User: The target is a methyltransferase type 11 domain-containing protein from Thermotogae, and my binder is a 74-residue minibinder.

Target sequence: MQRREWLERYRNDVLEQTCTGLEIDKSQLQDFILRMTGFLEESNIIADFGCHAQDFWPLLREMKLRVVGVSCSKAIKQTQGIRVMNIGFSDFNFLGIFEGFVASGILQNLHPELWSKTLLRIARSVKTSGVGLLVTGIGNEKESKKRCETLKKSGLPVVIGEYIDDDGNYNFRPLKSWYDQWLKNAGFYVLREEMIRDTVYSLIKK

Starting binder: ISKEKMRELAEYYRERGLLEGLRVFNIDGDVLLIPKKPEGSDLTEDEYFGITVDTESEEQFQELLEYLGAKEEN

Co-folded model of the target and the binder:
Amino acid sequence: MQRREWLERYRNDVLEQTCTGLEIDKSQLQDFILRMTGFLEESNIIADFGCHAQDFWPLLREMKLRVVGVSCSKAIKQTQGIRVMNIGFSDFNFLGIFEGFVASGILQNLHPELWSKTLLRIARSVKTSGVGLLVTGIGNEKESKKRCETLKKSGLPVVIGEYIDDDGNYNFRPLKSWYDQWLKNAGFYVLREEMIRDTVYSLIKK
Amino acid sequence: ISKEKMRELAEYYRERGLLEGLRVFNIDGDVLLIPKKPEGSDLTEDEYFGITVDTESEEQFQELLEYLGAKEEN
């Protein structure tokens, strides 16, 4: 199987509602969302890319922030005064809209070839000095290399960090140094970061 | 937003074929204009990007929609 065929077989839209292959600690997510709001002012616009932080939308609204859900899923609807922008990544091309964002569980199902472009488009949509929360999976180097060798022996054109989970879903977990470099190349720097069971929570600034 | 700016936006989008696919999303008076690249177009991402414009009232927002020939997104 060629690399191009692999990419086409497991293509995902980054604005999918489904958050597969990632264990997210709700308490840690809440802590980081609250820290993010410390950089925001009333009436600021926060994007929830993929709408995976919906449990915290009422909290953000109580803080007088304007939350916008961003998803390609038509099953997500505007509720309780929270607007949902139904848009796929191919049409996602904004300049300086959001003061903050949450991108939780949208990258772990995305091929490594798409990470740089995805992060650059997210960064472009964020205003200068905007703040964001990024939650995704990081690969353990030993485990990722071993898995990569096993999958290559089976004839799959994978790179380190790619795998198919037990449910048949595509996953990608970059090495931490790749993740860090992609954030830096997108123009983000890390304000605070924690890792729990290979899930990273990065509070970042543009 | 002034009427002059509304006309300028409408003309910019018309000249590039962006009016037909234009989506409009109102965030409590901050109106997001979401153009879509026409099929077969050679426009770059710097030529059809989404922007916000500020409207001060529902009346002004409706006027903006008339200039663009657009409908508000749900």

What is the site like?

Advisor: It combines strand residues of the target, including I45, R66, V68 and M85, with loop residues such as R83, N93, F94, L95 and I97. Its helical R121 and R124 add positive charge. All structures and outcomes here come from computation, not experiment.

User: Binder L32, on the second strand, rests against target I97. Is L32F beneficial, detrimental or neutral?

Advisor: Neutral, according to the prediction. Phenylalanine reaches target V68, M85, F94 and F98 but leaves I97, and binder I27 loses a backbone hydrogen bond to target R66. Gains and losses may cancel. The start remains the current lead.

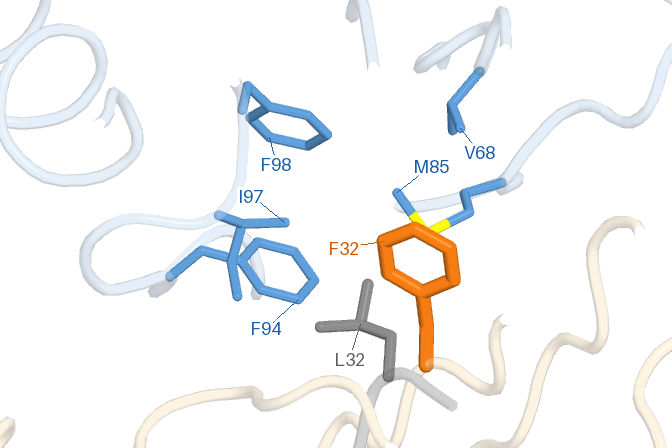
L32F near target V68, M85, F94, I97 and F98, with the old side chain gray, the new one orange and target residues blue. Throughout, dashed lines are the polar contacts of just the one model drawn; the text counts only contacts that most of the models share.

User: In a binder loop, Y48 touches target N93, and G50 makes backbone hydrogen bonds with target N93 and L95. Evaluate the effect of Y48N/G50I on affinity.

Advisor: Predicted affinity decreases sharply, and no reliable bound arrangement emerges. Isoleucine may crowd the paired backbones, though neither mutation can be blamed separately. Both are dropped.

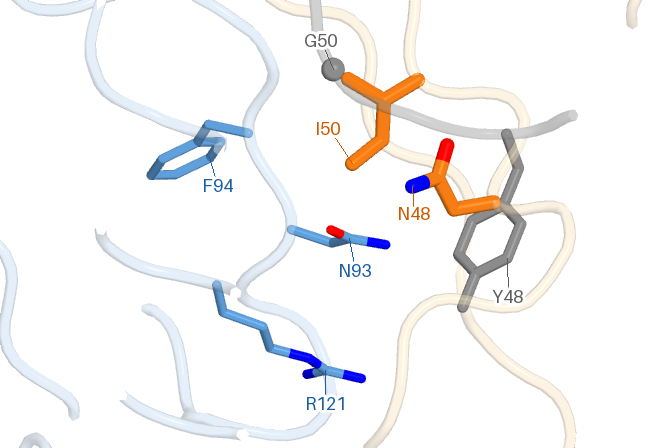
Y48N/G50I beside target N93, F94 and R121.

User: Back at binder L32, which touches target I97, is L32Q a gain or a loss?

Advisor: Seemingly a large loss, with no dependable complex predicted. A polar amide probably fares badly among hydrophobic neighbours that cannot replace its hydrogen bonds to water. Leucine stays.

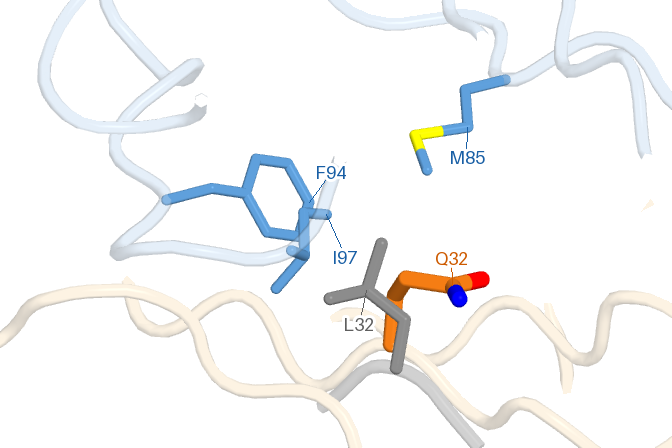
L32Q beside target M85, F94 and I97.

User: Binder G50 pairs with the backbone of target N93 and L95. Would ordering G50A give me a better binder?

Advisor: Yes, a better predicted binder, and it becomes the current lead. In this model alanine keeps the bond to target N93, lacks the one to L95, and meets F94. Its methyl group likely adds packing without forcing the backbones apart.

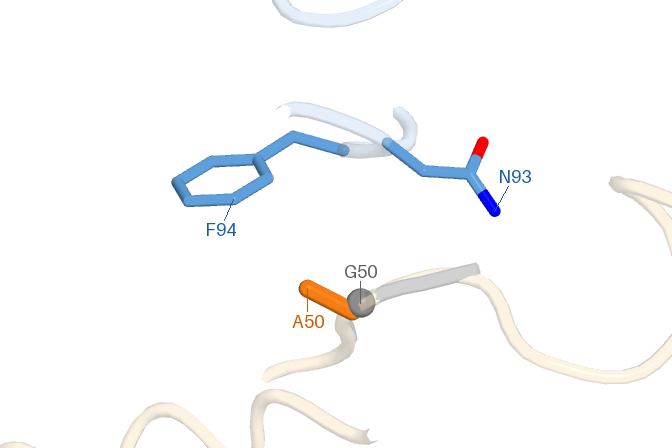
G50A with target N93 and F94.

User: Binder L32 now contacts target M85, F94 and I97. Would L32I strengthen the grip?

Advisor: Yes, it strengthens modelled binding and is carried forward. Isoleucine touches target M85 and I97 but not F94, so the contacts don't explain the gain. Its branched shape may suit the strand.

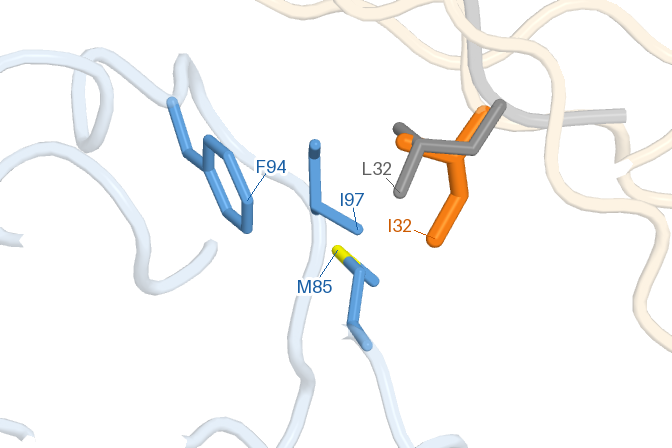
L32I with target M85, F94 and I97.

User: In the current lead, binder A50 touches target F94 and bonds to the backbone of both N93 and L95. Choose a label for A50P: beneficial, detrimental or neutral.

Advisor: Strongly detrimental in the prediction, which finds no convincing placement for the binder. Proline lacks an amide hydrogen and restricts the backbone, probably disrupting the pairing. Alanine stays.

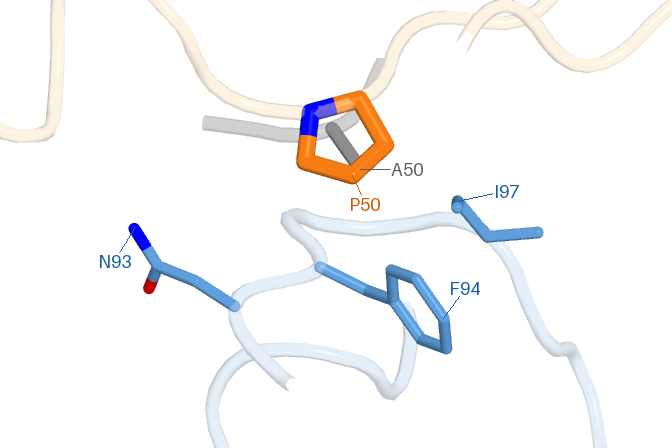
A50P near target N93, F94 and I97.

User: Binder D30, on the second strand, forms a salt bridge with target R66. How does D30A affect affinity?

Advisor: Computed affinity increases, so D30A joins the current lead. Alanine sits against target I45 and R66. Binder D54 takes over the bridge, and binder D28 bonds with target R61 and R66, although binder N26 and I27 lose backbone hydrogen bonds. A small nonpolar group may fit better here while other acids pair with the arginines.

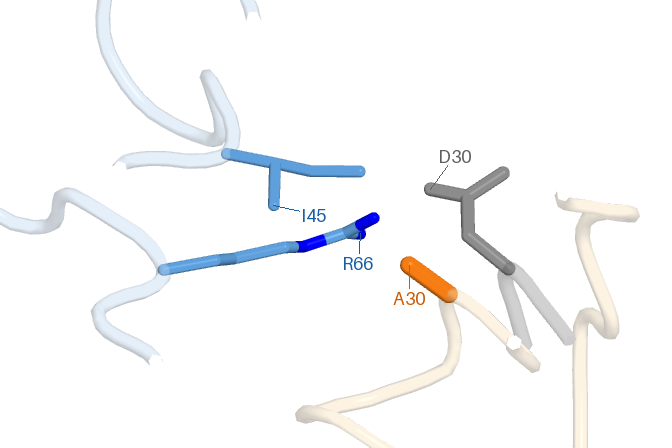
D30A beside target I45 and R66.

User: Binder T52, on the third strand, leans on target I97. Is T52A a gain or a loss, in your view?

Advisor: A predicted gain, and it is kept. Alanine touches the same residue, so the contacts offer no explanation. Removing a hydroxyl beside a hydrophobic side chain may help.

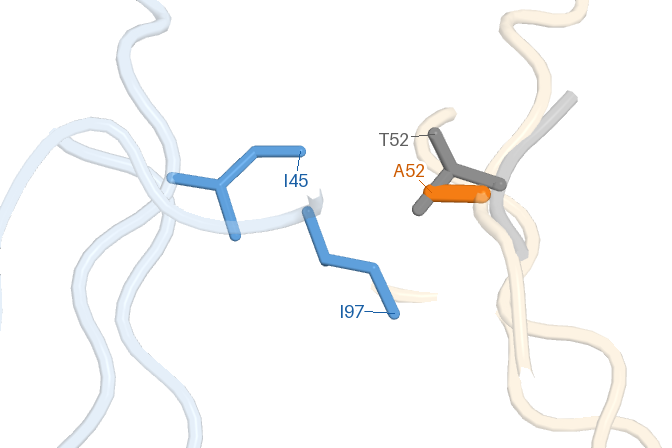
T52A near target I45 and I97.

User: Binder I34, on the second strand, touches target I87. Would ordering I34V get me a better binder?

Advisor: No, an equivalent one is expected, and the current lead stands. Valine still reaches target I87, suggesting the extra carbon matters little. The bridge from binder D28 to target R61 disappears at no evident cost.

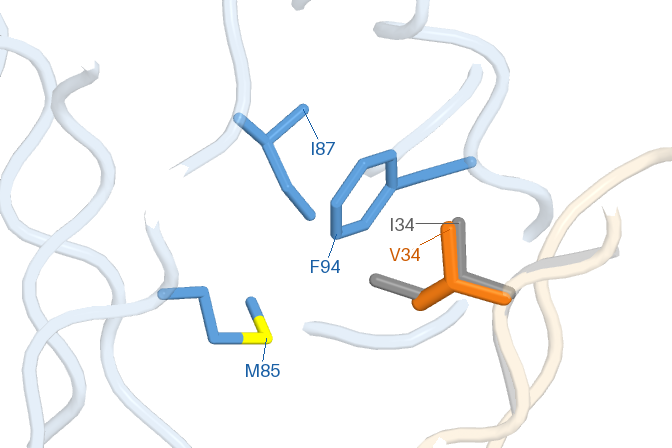
I34V with target M85, I87 and F94.

User: Binder A30 lies against target I45 and R66. Would A30M tighten the grip?

Advisor: No, it greatly weakens the predicted grip, so alanine stays. Methionine touches the same residues, while binder I27 loses contact with target R66. The longer side chain may be too bulky for this spot.

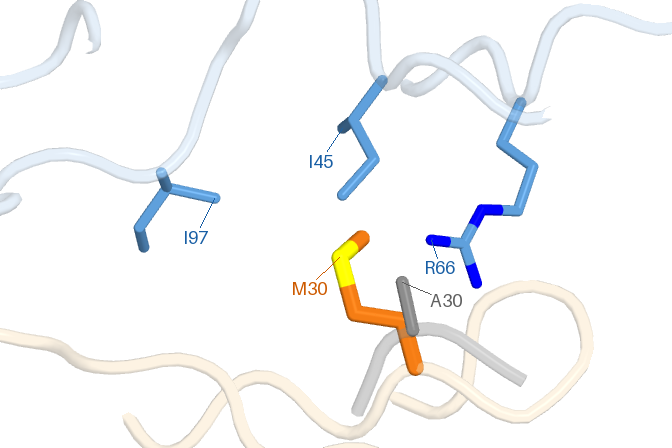
A30M near target I45, R66 and I97.

User: Binder loop residue F49 contacts target N93, L95 and R124, and binder D54, on the third strand, bridges to target R66. Is F49A/D54E beneficial, detrimental or neutral?

Advisor: Beneficial, by prediction, and both enter the current lead. Alanine keeps only target L95, glutamate preserves the bridge, and binder I32 gains target F94, while binder A30 leaves target R66. Less loop bulk or a longer acid could be responsible, but their effects aren't separated.

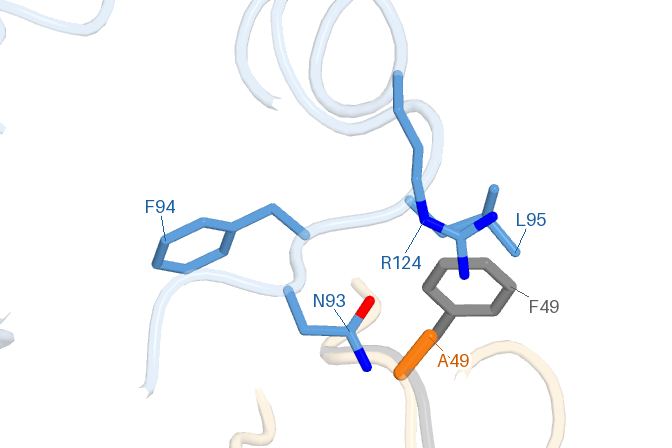
F49A with target N93, F94, L95 and R124.

User: Binder I34 now touches target I87 and F94. Evaluate the effect of I34F on affinity.

Advisor: There is no discernible effect on predicted affinity, so isoleucine stays. The ring adds target M85 and D91, but binder I32 loses target F94, which may offset the extra packing.

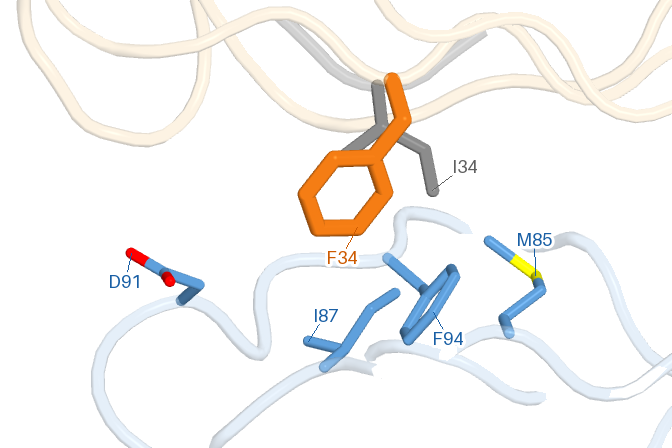
I34F among target M85, I87, D91 and F94.

User: Binder loop residue D28 touches target R66 and makes a backbone hydrogen bond to it. Binder I51, on the third strand, just grazes target I97. Is D28G/I51F a gain or a loss?

Advisor: Seemingly neither; the prediction is a wash, and the pair is set aside. Glycine keeps the hydrogen bond, and phenylalanine only brushes target L95 and I97. Neither side chain appears to contribute much.

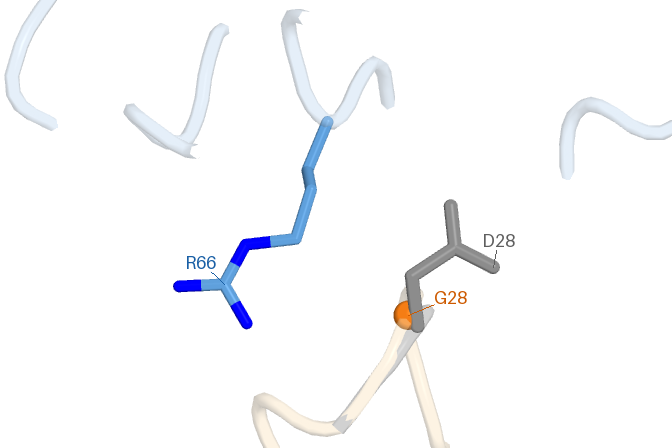
D28G beside target R66.

User: Binder I27, on the first strand, nestles against target R66, V68 and R83. Would ordering I27R improve on what I have?

Advisor: No, a far worse binder is predicted, so it is dropped. Arginine retains target V68 and R83 and bonds to the latter's backbone, but brings like charges together. Repulsion probably outweighs the new bond, and binder I32 also loses target F94 and I97.

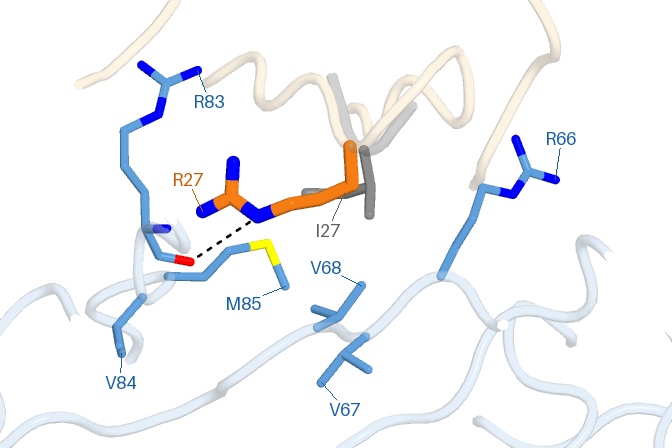
I27R near target R66, V68, R83 and M85.

User: Binder I32 contacts target M85, F94 and I97. Would I32V strengthen the hold?

Advisor: No, modelled binding stays roughly where it is, and the current lead is unchanged. Valine gives up target I97 but keeps M85 and F94. Being branched and hydrophobic like isoleucine, it likely does much the same job.

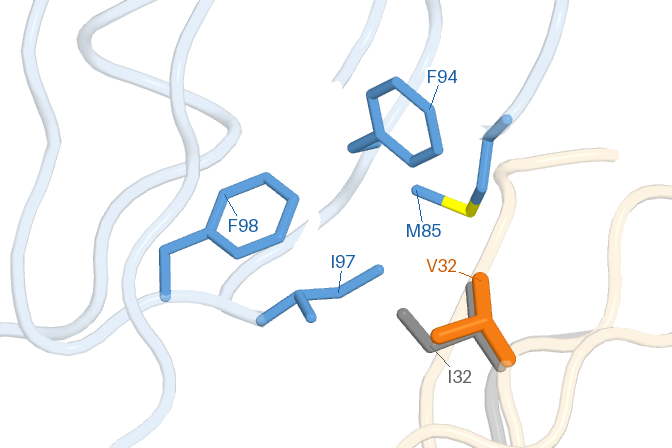
I32V among target M85, F94, I97 and F98.

User: Binder I27 still touches target R66, V68 and R83. Which label fits I27V: beneficial, detrimental or neutral?

Advisor: Neutral, as computed, so isoleucine stays. Valine keeps target R66 and V68, while binder F25 picks up target R83, possibly compensating for the shorter side chain.

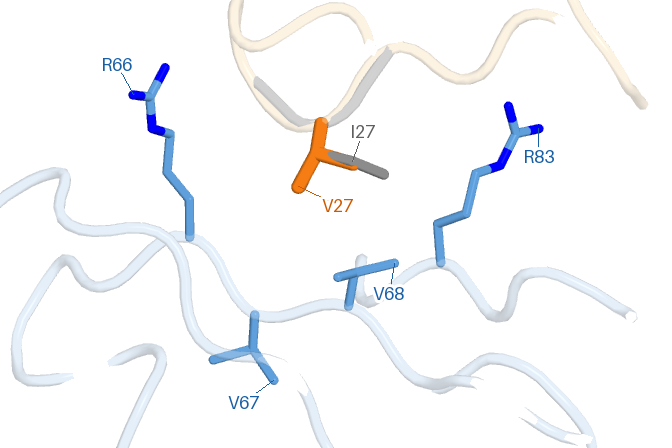
I27V with target R66, V67, V68 and R83.

User: Binder D28 touches and hydrogen-bonds to target R66, and binder loop residue E72 forms a salt bridge with target R83. What does D28P/E72I do to affinity?

Advisor: Predicted affinity decreases, and the pair is not kept. Proline preserves the backbone bond, but isoleucine makes no lasting target contact. Binder F25 gains packing while binder I27 and A30 lose some. The missing bridge is a plausible cause, though proline may also shift the neighbouring strands.

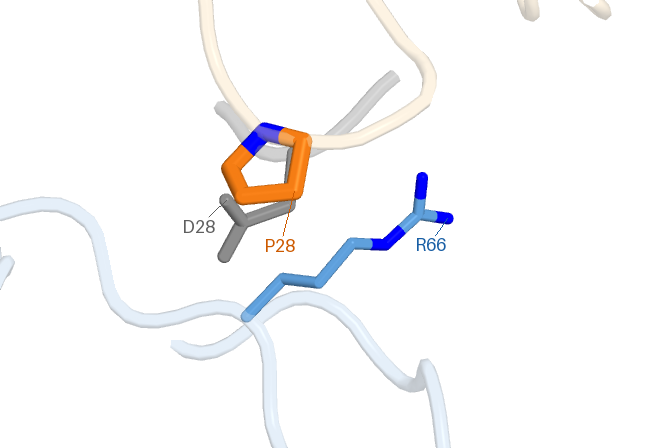
D28P beside target R66.

User: Which design is best overall?

Advisor: The one carrying D30A/L32I/F49A/G50A/T52A/D54E, predicted to bind far better than the start, with a confidently modelled interface.

Its sequence: ISKEKMRELAEYYRERGLLEGLRVFNIDGAVILIPKKPEGSDLTEDEYAAIAVETESEEQFQELLEYLGAKEEN

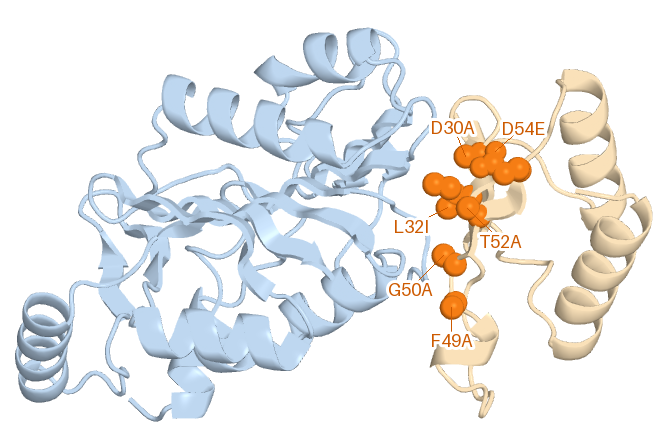
The whole final complex, with the target pale blue, the binder pale orange and side chains that differ from the start as orange spheres.

User: What does this target want from a binder?

Advisor: The predictions favor a hydrophobic strand face, with binder F25, I27, I32 and I34 covering target V68, M85, I87, F94 and I97. Isoleucine or valine suits binder positions 27, 32 and 34, and position 34 accepts phenylalanine as well.

They also favor alanine at binder position 30 against target I45, at 52 against target I97, and at 50, where the backbone pairs with target N93 and L95. Alanine at binder position 49 is supported only together with E54. Around this core, binder acids pair with the target's arginines: E45 meets target R121, D46 meets target R124, E54 meets target R66 and E72 meets target R83.

On the binder, the predictions argue against glutamine at 32, arginine at 27, methionine at 30 and proline at 50. Bulk at 50 and losing the acid at 72 also look risky, though each appears only alongside another mutation.